The binder covers a stretch of strands on ferrous iron transport protein A from Vagococcus fluvialis, along with nearby loops and a helical patch. This surface mixes exposed hydrophobic side chains with threonines and charged residues. All structures and binding effects described here are computed predictions, and none has been measured.

The target sequence is: MRTINLLDIEEQEEVFVNKITHPDEEMNRRLIDLGFYKGTAIKRVLTSPKGDPIAYRVRGTTIALRNNDAKYVEVTTN

The starting binder is a nanobody: QVQLVESGGGLVQAGGSLRLSCAASGRTFSTDLMGWFRQAPGKEREFVAVVLIGFGKADYAHSVKGRFTISRDNAKNTVYLQMNSLKPEDTAVYYCAVQRILPGLGVEKYWGQGTQVTVSS

Modelled complex:
């Protein structure tokens, strides 16, 4: 089991949220409300041509995040 | 703000095909996600298919992969869902949705009114 940044996972790789490290507590709460809470499975599903934003499958739906926000999501690989 | 209007739903026999349309009015951005969800009676709304508007590659729910195809008409701000090899379990109200990303985790979602698809055996 390794912890890595959400931005470092490969296309179609499935990982699990470990924690959110955004310095602004309100942004952490917004990420949690979007489904990014500990133990949630995430799959990287679509990458825009410029590499930003990236779309992730989370809790049965697909959410696009900007890299400036996704970088605060720490994930584990299993 | 974005308004979404679905069309193309109806009654079809199993094994048949339908093509759904979703027209977006208002401005859409190349970073928007646009796609389809469905809700069968007594069940939660579930993801069907999505495309990132500025990039034509699509993602699909496992249950529809290989049978459904999402496509986009850039000139008309319209996405389509081609549904082939329909099964009774595809019966649902199909909703179009747009997800927009704003700075600072500003996520907006817009939904259409839904269009009924009924697949009879």

Numbering is sequential along each chain, not an antibody scheme. Each round makes one or more swaps in the parent, meaning the best binder so far, and is compared with it.

What does I101->V do, shortening a CDR3 side chain that rests on target A64? The variant ranks higher and becomes the parent. V101 meets target I63 and L65, while binder Q99 gains a hydrogen bond to the backbone of target T62. The swap may let the loop settle differently against this strand.

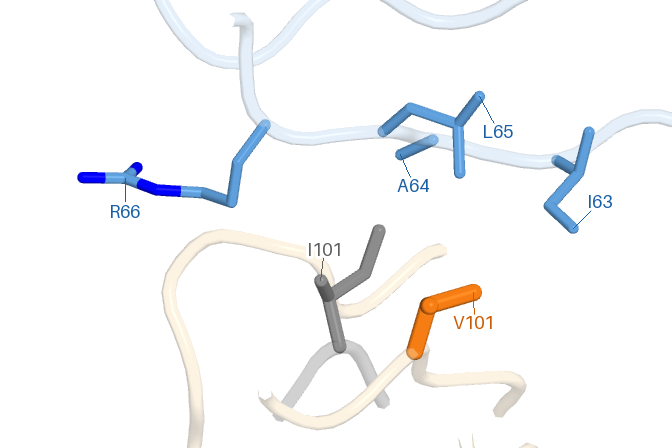
I101->V is shown by target I63, A64, L65 and R66, with the old side chain gray, the new one orange and target residues blue. Each close-up shows one of several predicted models, with close polar atoms joined by dashes; the discussion ignores those that don't recur across predictions.

How do L33->A, V101->G and G106->R fare together, when L33 in CDR1 covers target T62, I63 and A64, V101 touches I63 and L65, and G106 has no stable partner? The ranking is about level, so the parent stays. In a shifted pose, A33 keeps only target T62, G101 loses its contacts, and R106 lies against target R30. The added contact may offset the losses.

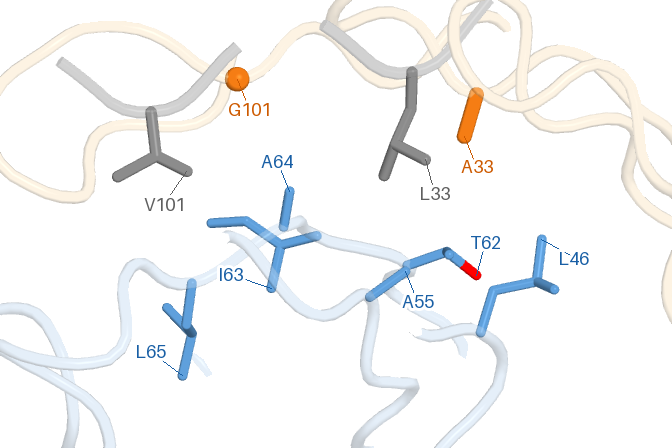
L33->A and V101->G appear with target L46, A55 and T62 through L65.

In CDR2, L52 touches target S48 and P53, F55 touches P49, and D59 contacts L46 and forms a salt bridge with target R57. What follows from L52->G, F55->L and D59->N? This design ranks far lower, and no reliable pose emerges. Losing hydrophobic bulk and a charge pair could both matter, but the round cannot separate them.

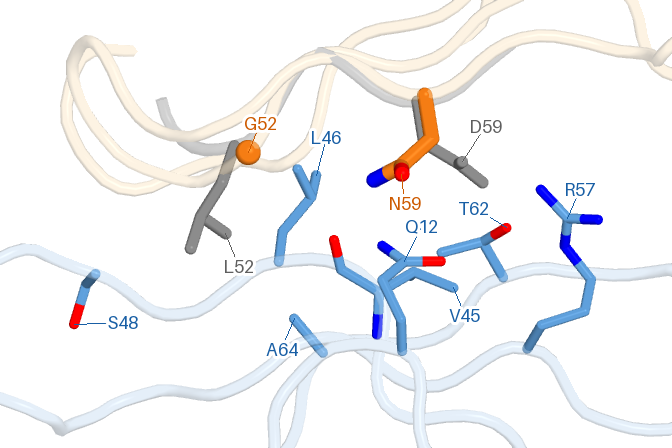
D59->N and L52->G are overlaid on the parent's pose near target L46, S48 and R57.

What about T28->I, at a position with no lasting target contact, together with L33->A, which trims the leucine over target T62, I63 and A64? The pair ranks far lower and cannot be placed with confidence. Since A33 is tolerated in the second round, its effect may depend on the swaps that accompany it.

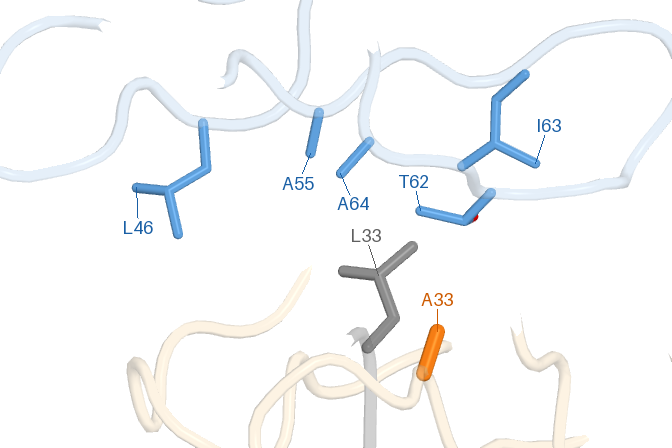
L33->A is drawn beside target T62, I63 and A64.

Binder V50 and A58 only graze target L46, whereas L105 sits among target M27, R30, L31 and D69. What happens when all three grow, through V50->I, A58->F and L105->W? The result ranks far lower, with its pose uncertain. Tryptophan may be too large for the helical patch, although either CDR2 swap could contribute.

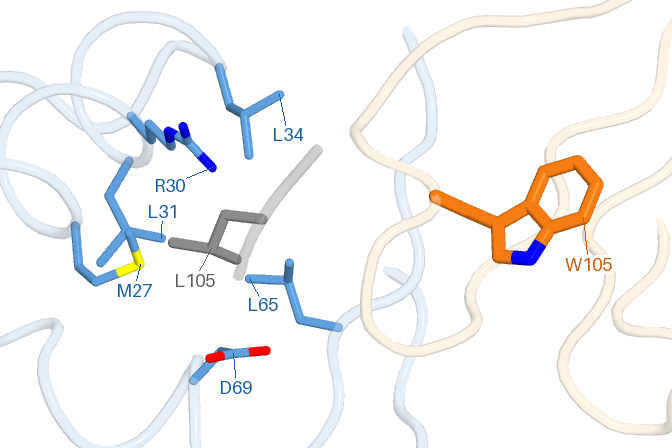
L105->W is laid onto the parent's pose among target M27, R30, L31 and D69.

And V101->G alone, removing the side chain that meets target I63 and L65? It ranks far lower, and the prediction finds no dependable binding mode. Glycine offers no hydrophobic cover and makes a loop more flexible, either of which could explain the drop.

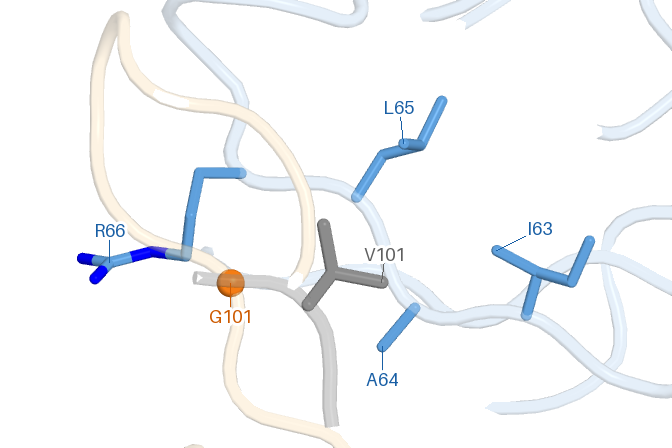
V101->G is shown with target I63 through R66.

How does V101->G, at that same contact with target I63 and L65, fare alongside K57->G, which removes a lysine that just brushes target L46? Again the design ranks far lower, without a trustworthy pose. Removing the lysine evidently does not make up for the missing valine.

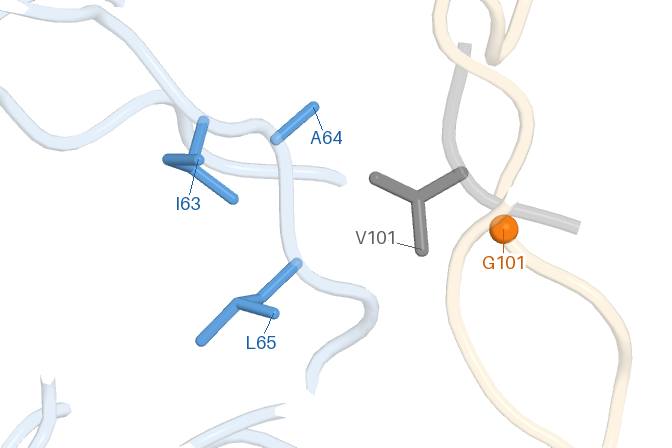
V101->G appears beside target I63, A64 and L65.

Now take L33->A, K57->G and G106->R. L33 lies on target T62, I63 and A64, K57 skims L46, and G106 has no steady partner, so which way does this go? The combination ranks higher, and all three swaps pass into the new parent. A33 touches only target T62, G57 still skims L46, and R106 rests against target R30 despite their like charges. The pose shifts: binder L52 trades target S48 for L46 and A55, binder F37 reaches target G60, and binder T31 leaves target P53 and R66. A smaller residue at 33 may permit this reseating, though no single swap can take the credit.

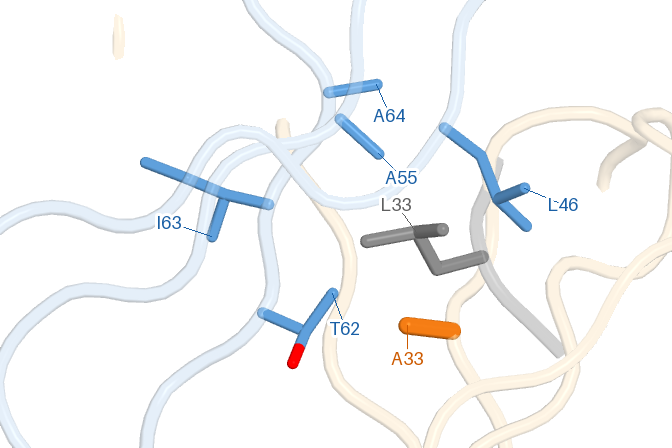
L33->A is pictured with target L46, A55, T62, I63 and A64.

In this parent, V101 leans on target I63. What does V101->G do here? It ranks lower. G101 has no stable contact, and the backbone hydrogen bond from binder G104 to target R30 disappears, as does some CDR2 packing, although L105 gains target L34. The side chain at 101 seems to support the interface beyond its own contact.

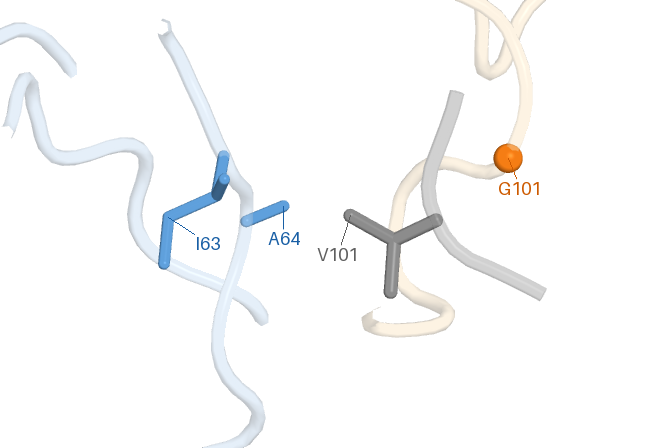
V101->G is seen next to target I63 and A64.

Binder L52 now contacts target L46, A55 and T62, F55 spreads across target L46 to S48 and P53 to A55, and P103 has no regular partner. What comes of L52->F, F55->L and P103->T? The variant ranks far lower and has no credible pose. The two hydrophobic sites may need their particular shapes, or the proline may help organize CDR3.

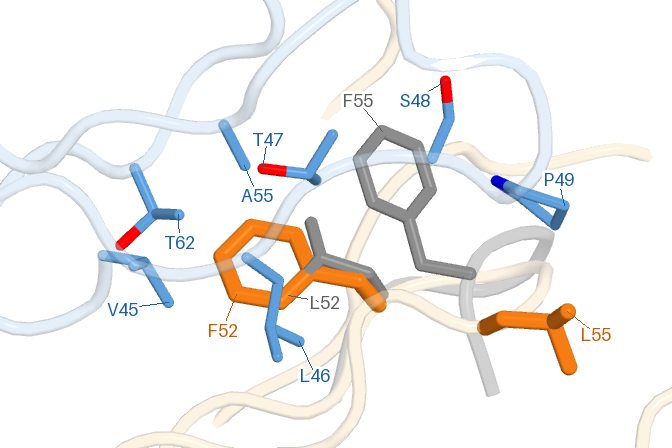
F55->L and L52->F are superimposed on the parent's pose near target L46, T47, S48, A55 and T62.

How much does one methyl group matter, added by G57->A where the binder hardly reaches target L46? A great deal, for the design ranks far lower. A57 does settle on L46, but binder D59 loses a salt bridge to target K43, and A33 loses target T62. The methyl may nudge CDR2 out of place, so an extra contact need not mean a better fit.

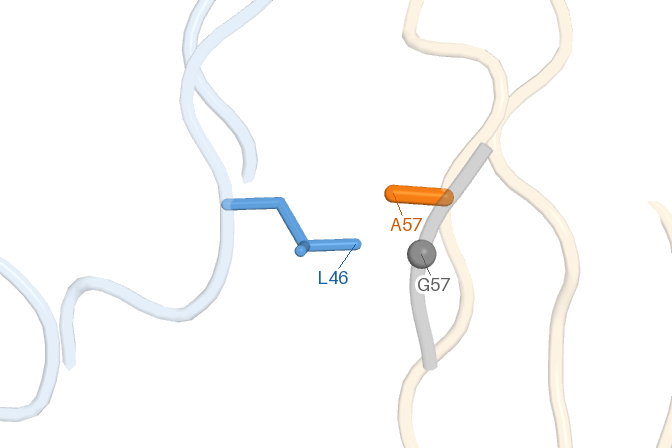
G57->A is shown against target L46.

Q99 in CDR3 touches target T61 and hydrogen bonds to the backbone of T62. What if Q99->E gives it a negative charge? This ranks higher and is carried forward. E99 makes the same contacts, so they do not explain the gain. An acid might simply suit a target face bearing several basic residues.

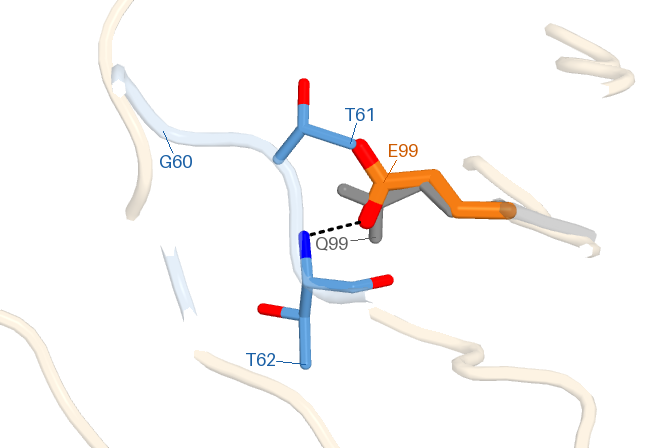
Q99->E is drawn with target G60, T61 and T62.

Where do G54->K and K109->G lead, given that G54 lightly touches target P49, while K109 lies along target T61 and hydrogen bonds to it? They rank far lower, leaving the pose unresolved. The cause could be the loss of the lysine's contact, or of a glycine that helps CDR2 turn.

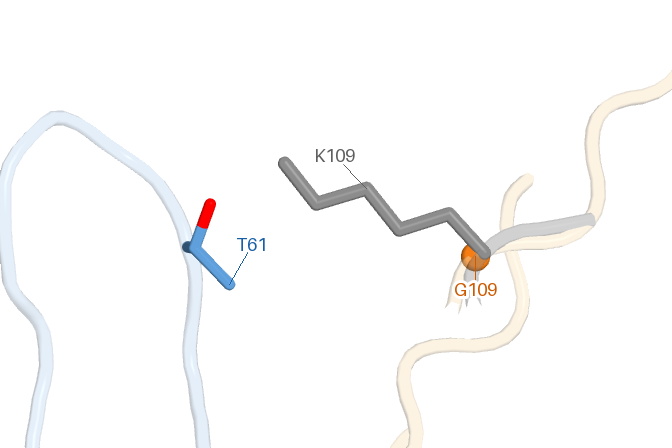
K109->G is placed on the parent's pose beside target T61.

Consider E99->P and L105->F. E99 engages target T61 and the T62 backbone, and L105 nestles among target M27, R30, L31 and D69, so what do two rings do in their place? The ranking falls far lower, and no convincing pose is found. Proline cannot supply the side-chain hydrogen bond and may distort CDR3, while phenylalanine may crowd the helical patch.

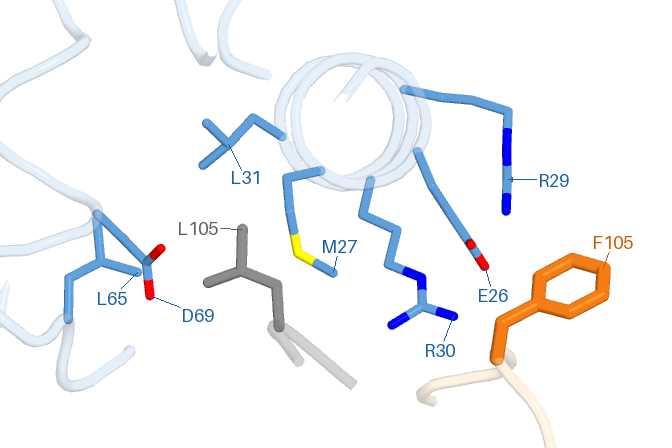
L105->F is overlaid on the parent's pose amid target M27, R30, L31 and D69.

What is the effect of D59->K, G104->S and L105->S, when D59 pairs with target K43 and R57, the G104 backbone bonds to target R30, and L105 fills the helical patch? This design ranks far lower, with no reliable placement. Lysine would face two positive charges, and serine at 105 would give up hydrophobic packing, so several causes are plausible.

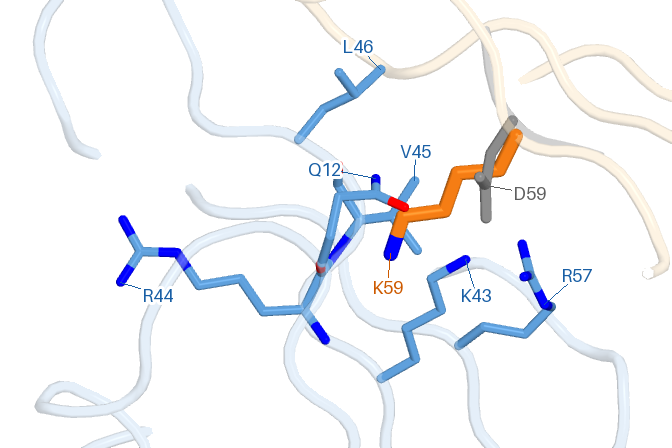
D59->K is set on the parent's pose near target K43, V45 and R57.

What about D59->N by itself, which keeps the size of the residue that touches target V45 and bridges to K43 and R57? It too ranks far lower and yields no secure pose. Because the shape changes so little, this single swap points to the negative charge as important for predicted binding.

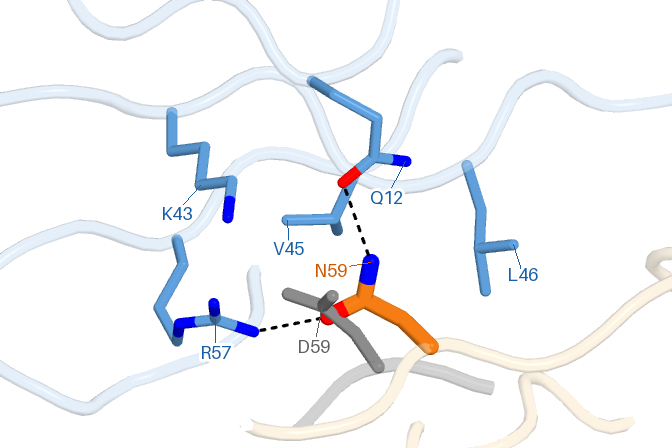
D59->N appears with target K43, V45 and R57.

Binder A58 grazes target L46, R106 lies against target R30, and K109 hydrogen bonds to target T61. How do A58->V, R106->Y and K109->Q compare? Together they rank lower. Y106 keeps the packing on target R30 and adds a hydrogen bond, but V58 has no lasting contact and Q109 scarcely reaches T61. The lost hold on T61 is a plausible cost.

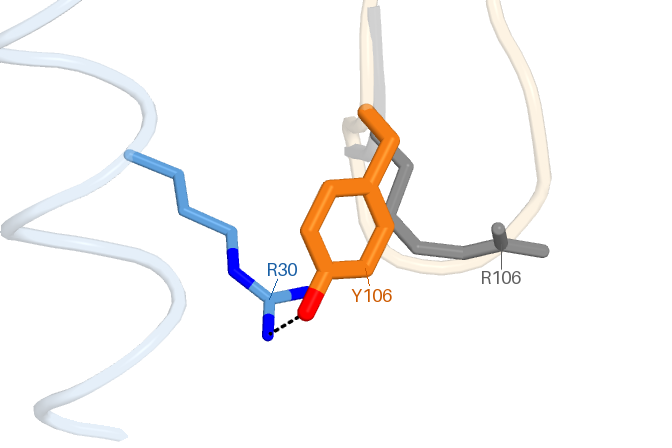
R106->Y is shown beside target R30.

What happens with T28->I and V101->L, when T28 has no stable contact and V101, in the current parent, only brushes target A64? The pair ranks higher and becomes the parent. I28 remains without a partner, while L101 reaches target I63 and L65, and binder F55 adds target A64. Leucine's extra reach is the likelier reason, although it is not tested alone.

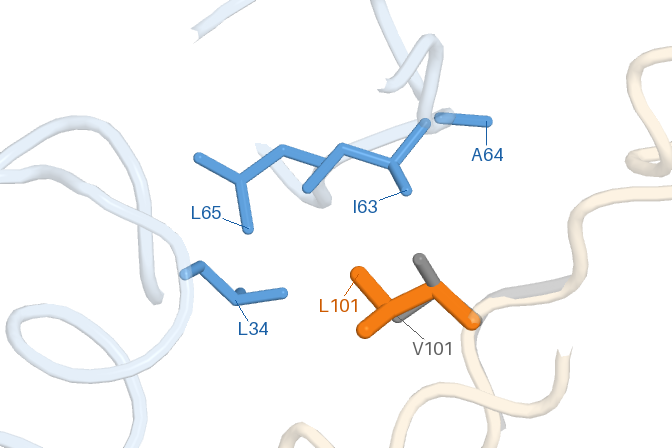
V101->L is pictured among target L34, I63, A64 and L65.

Does R106->Y on its own change anything, replacing the arginine that rests against the similarly charged target R30? It ranks about the same, and the parent is kept. Y106 lies on R30 and hydrogen bonds to it, which suggests that packing matters more here than charge. It also hints that the earlier drop with Y106 comes from the accompanying swaps.

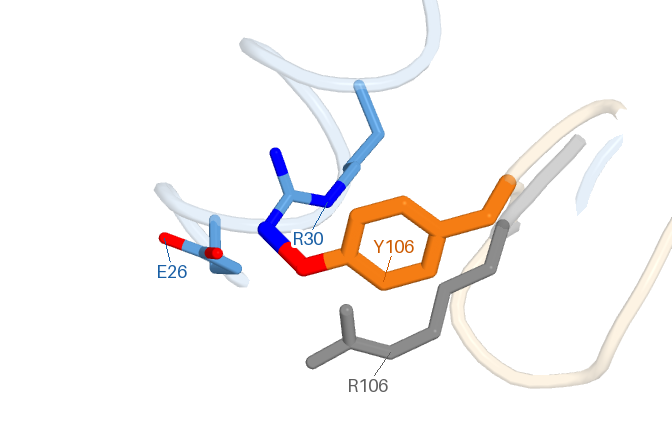
R106->Y is drawn with target E26 and R30.

The best design overall is therefore the one from the round of T28->I and V101->L. Relative to the start it carries T28->I, L33->A, K57->G, Q99->E, I101->L and G106->R. It ranks far higher than the starting nanobody, and its interface is predicted with confidence.

Its sequence is: QVQLVESGGGLVQAGGSLRLSCAASGRIFSTDAMGWFRQAPGKEREFVAVVLIGFGGADYAHSVKGRFTISRDNAKNTVYLQMNSLKPEDTAVYYCAVERLLPGLRVEKYWGQGTQVTVSS

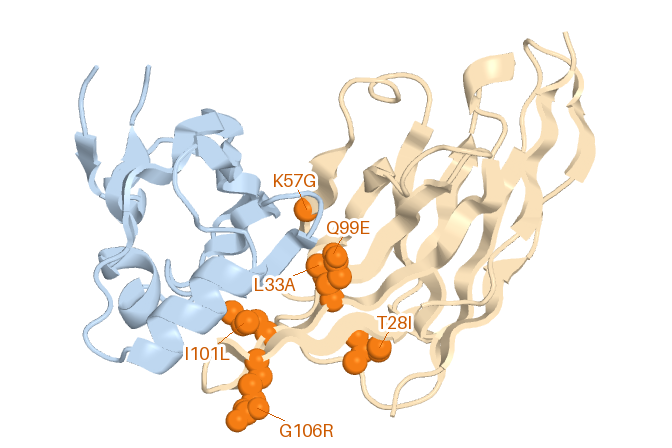
The whole final complex shows the target in pale blue and the binder in pale orange, with side chains that differ from the start as orange spheres.

Against this target, the predictions favor hydrophobic packing from both CDR2 and CDR3. In CDR2, L52 and F55 cover the surface around target L46 and A55. In CDR3, position 101 wants an aliphatic side chain that reaches target I63 and L65, as leucine does in the best pose, while L105 occupies the helical patch and V107 covers target L34.

Among polar contacts, the clearest preference is for an acid at binder 59, facing target K43 and R57. Glutamate is favored over glutamine at 99, where it joins binder K109 around target T61, and either arginine or tyrosine serves at 106. Glycine is preferred to alanine at binder 57, and alanine at 33 is favored only in company with G57 and R106.

The predictions argue most directly against neutralizing binder D59, adding a methyl at 57, or putting glycine at 101. Aromatics or serine at 105, proline at 99, replacement of L52 and F55, and loss of K109 also look best avoided, though that evidence comes only from combined swaps.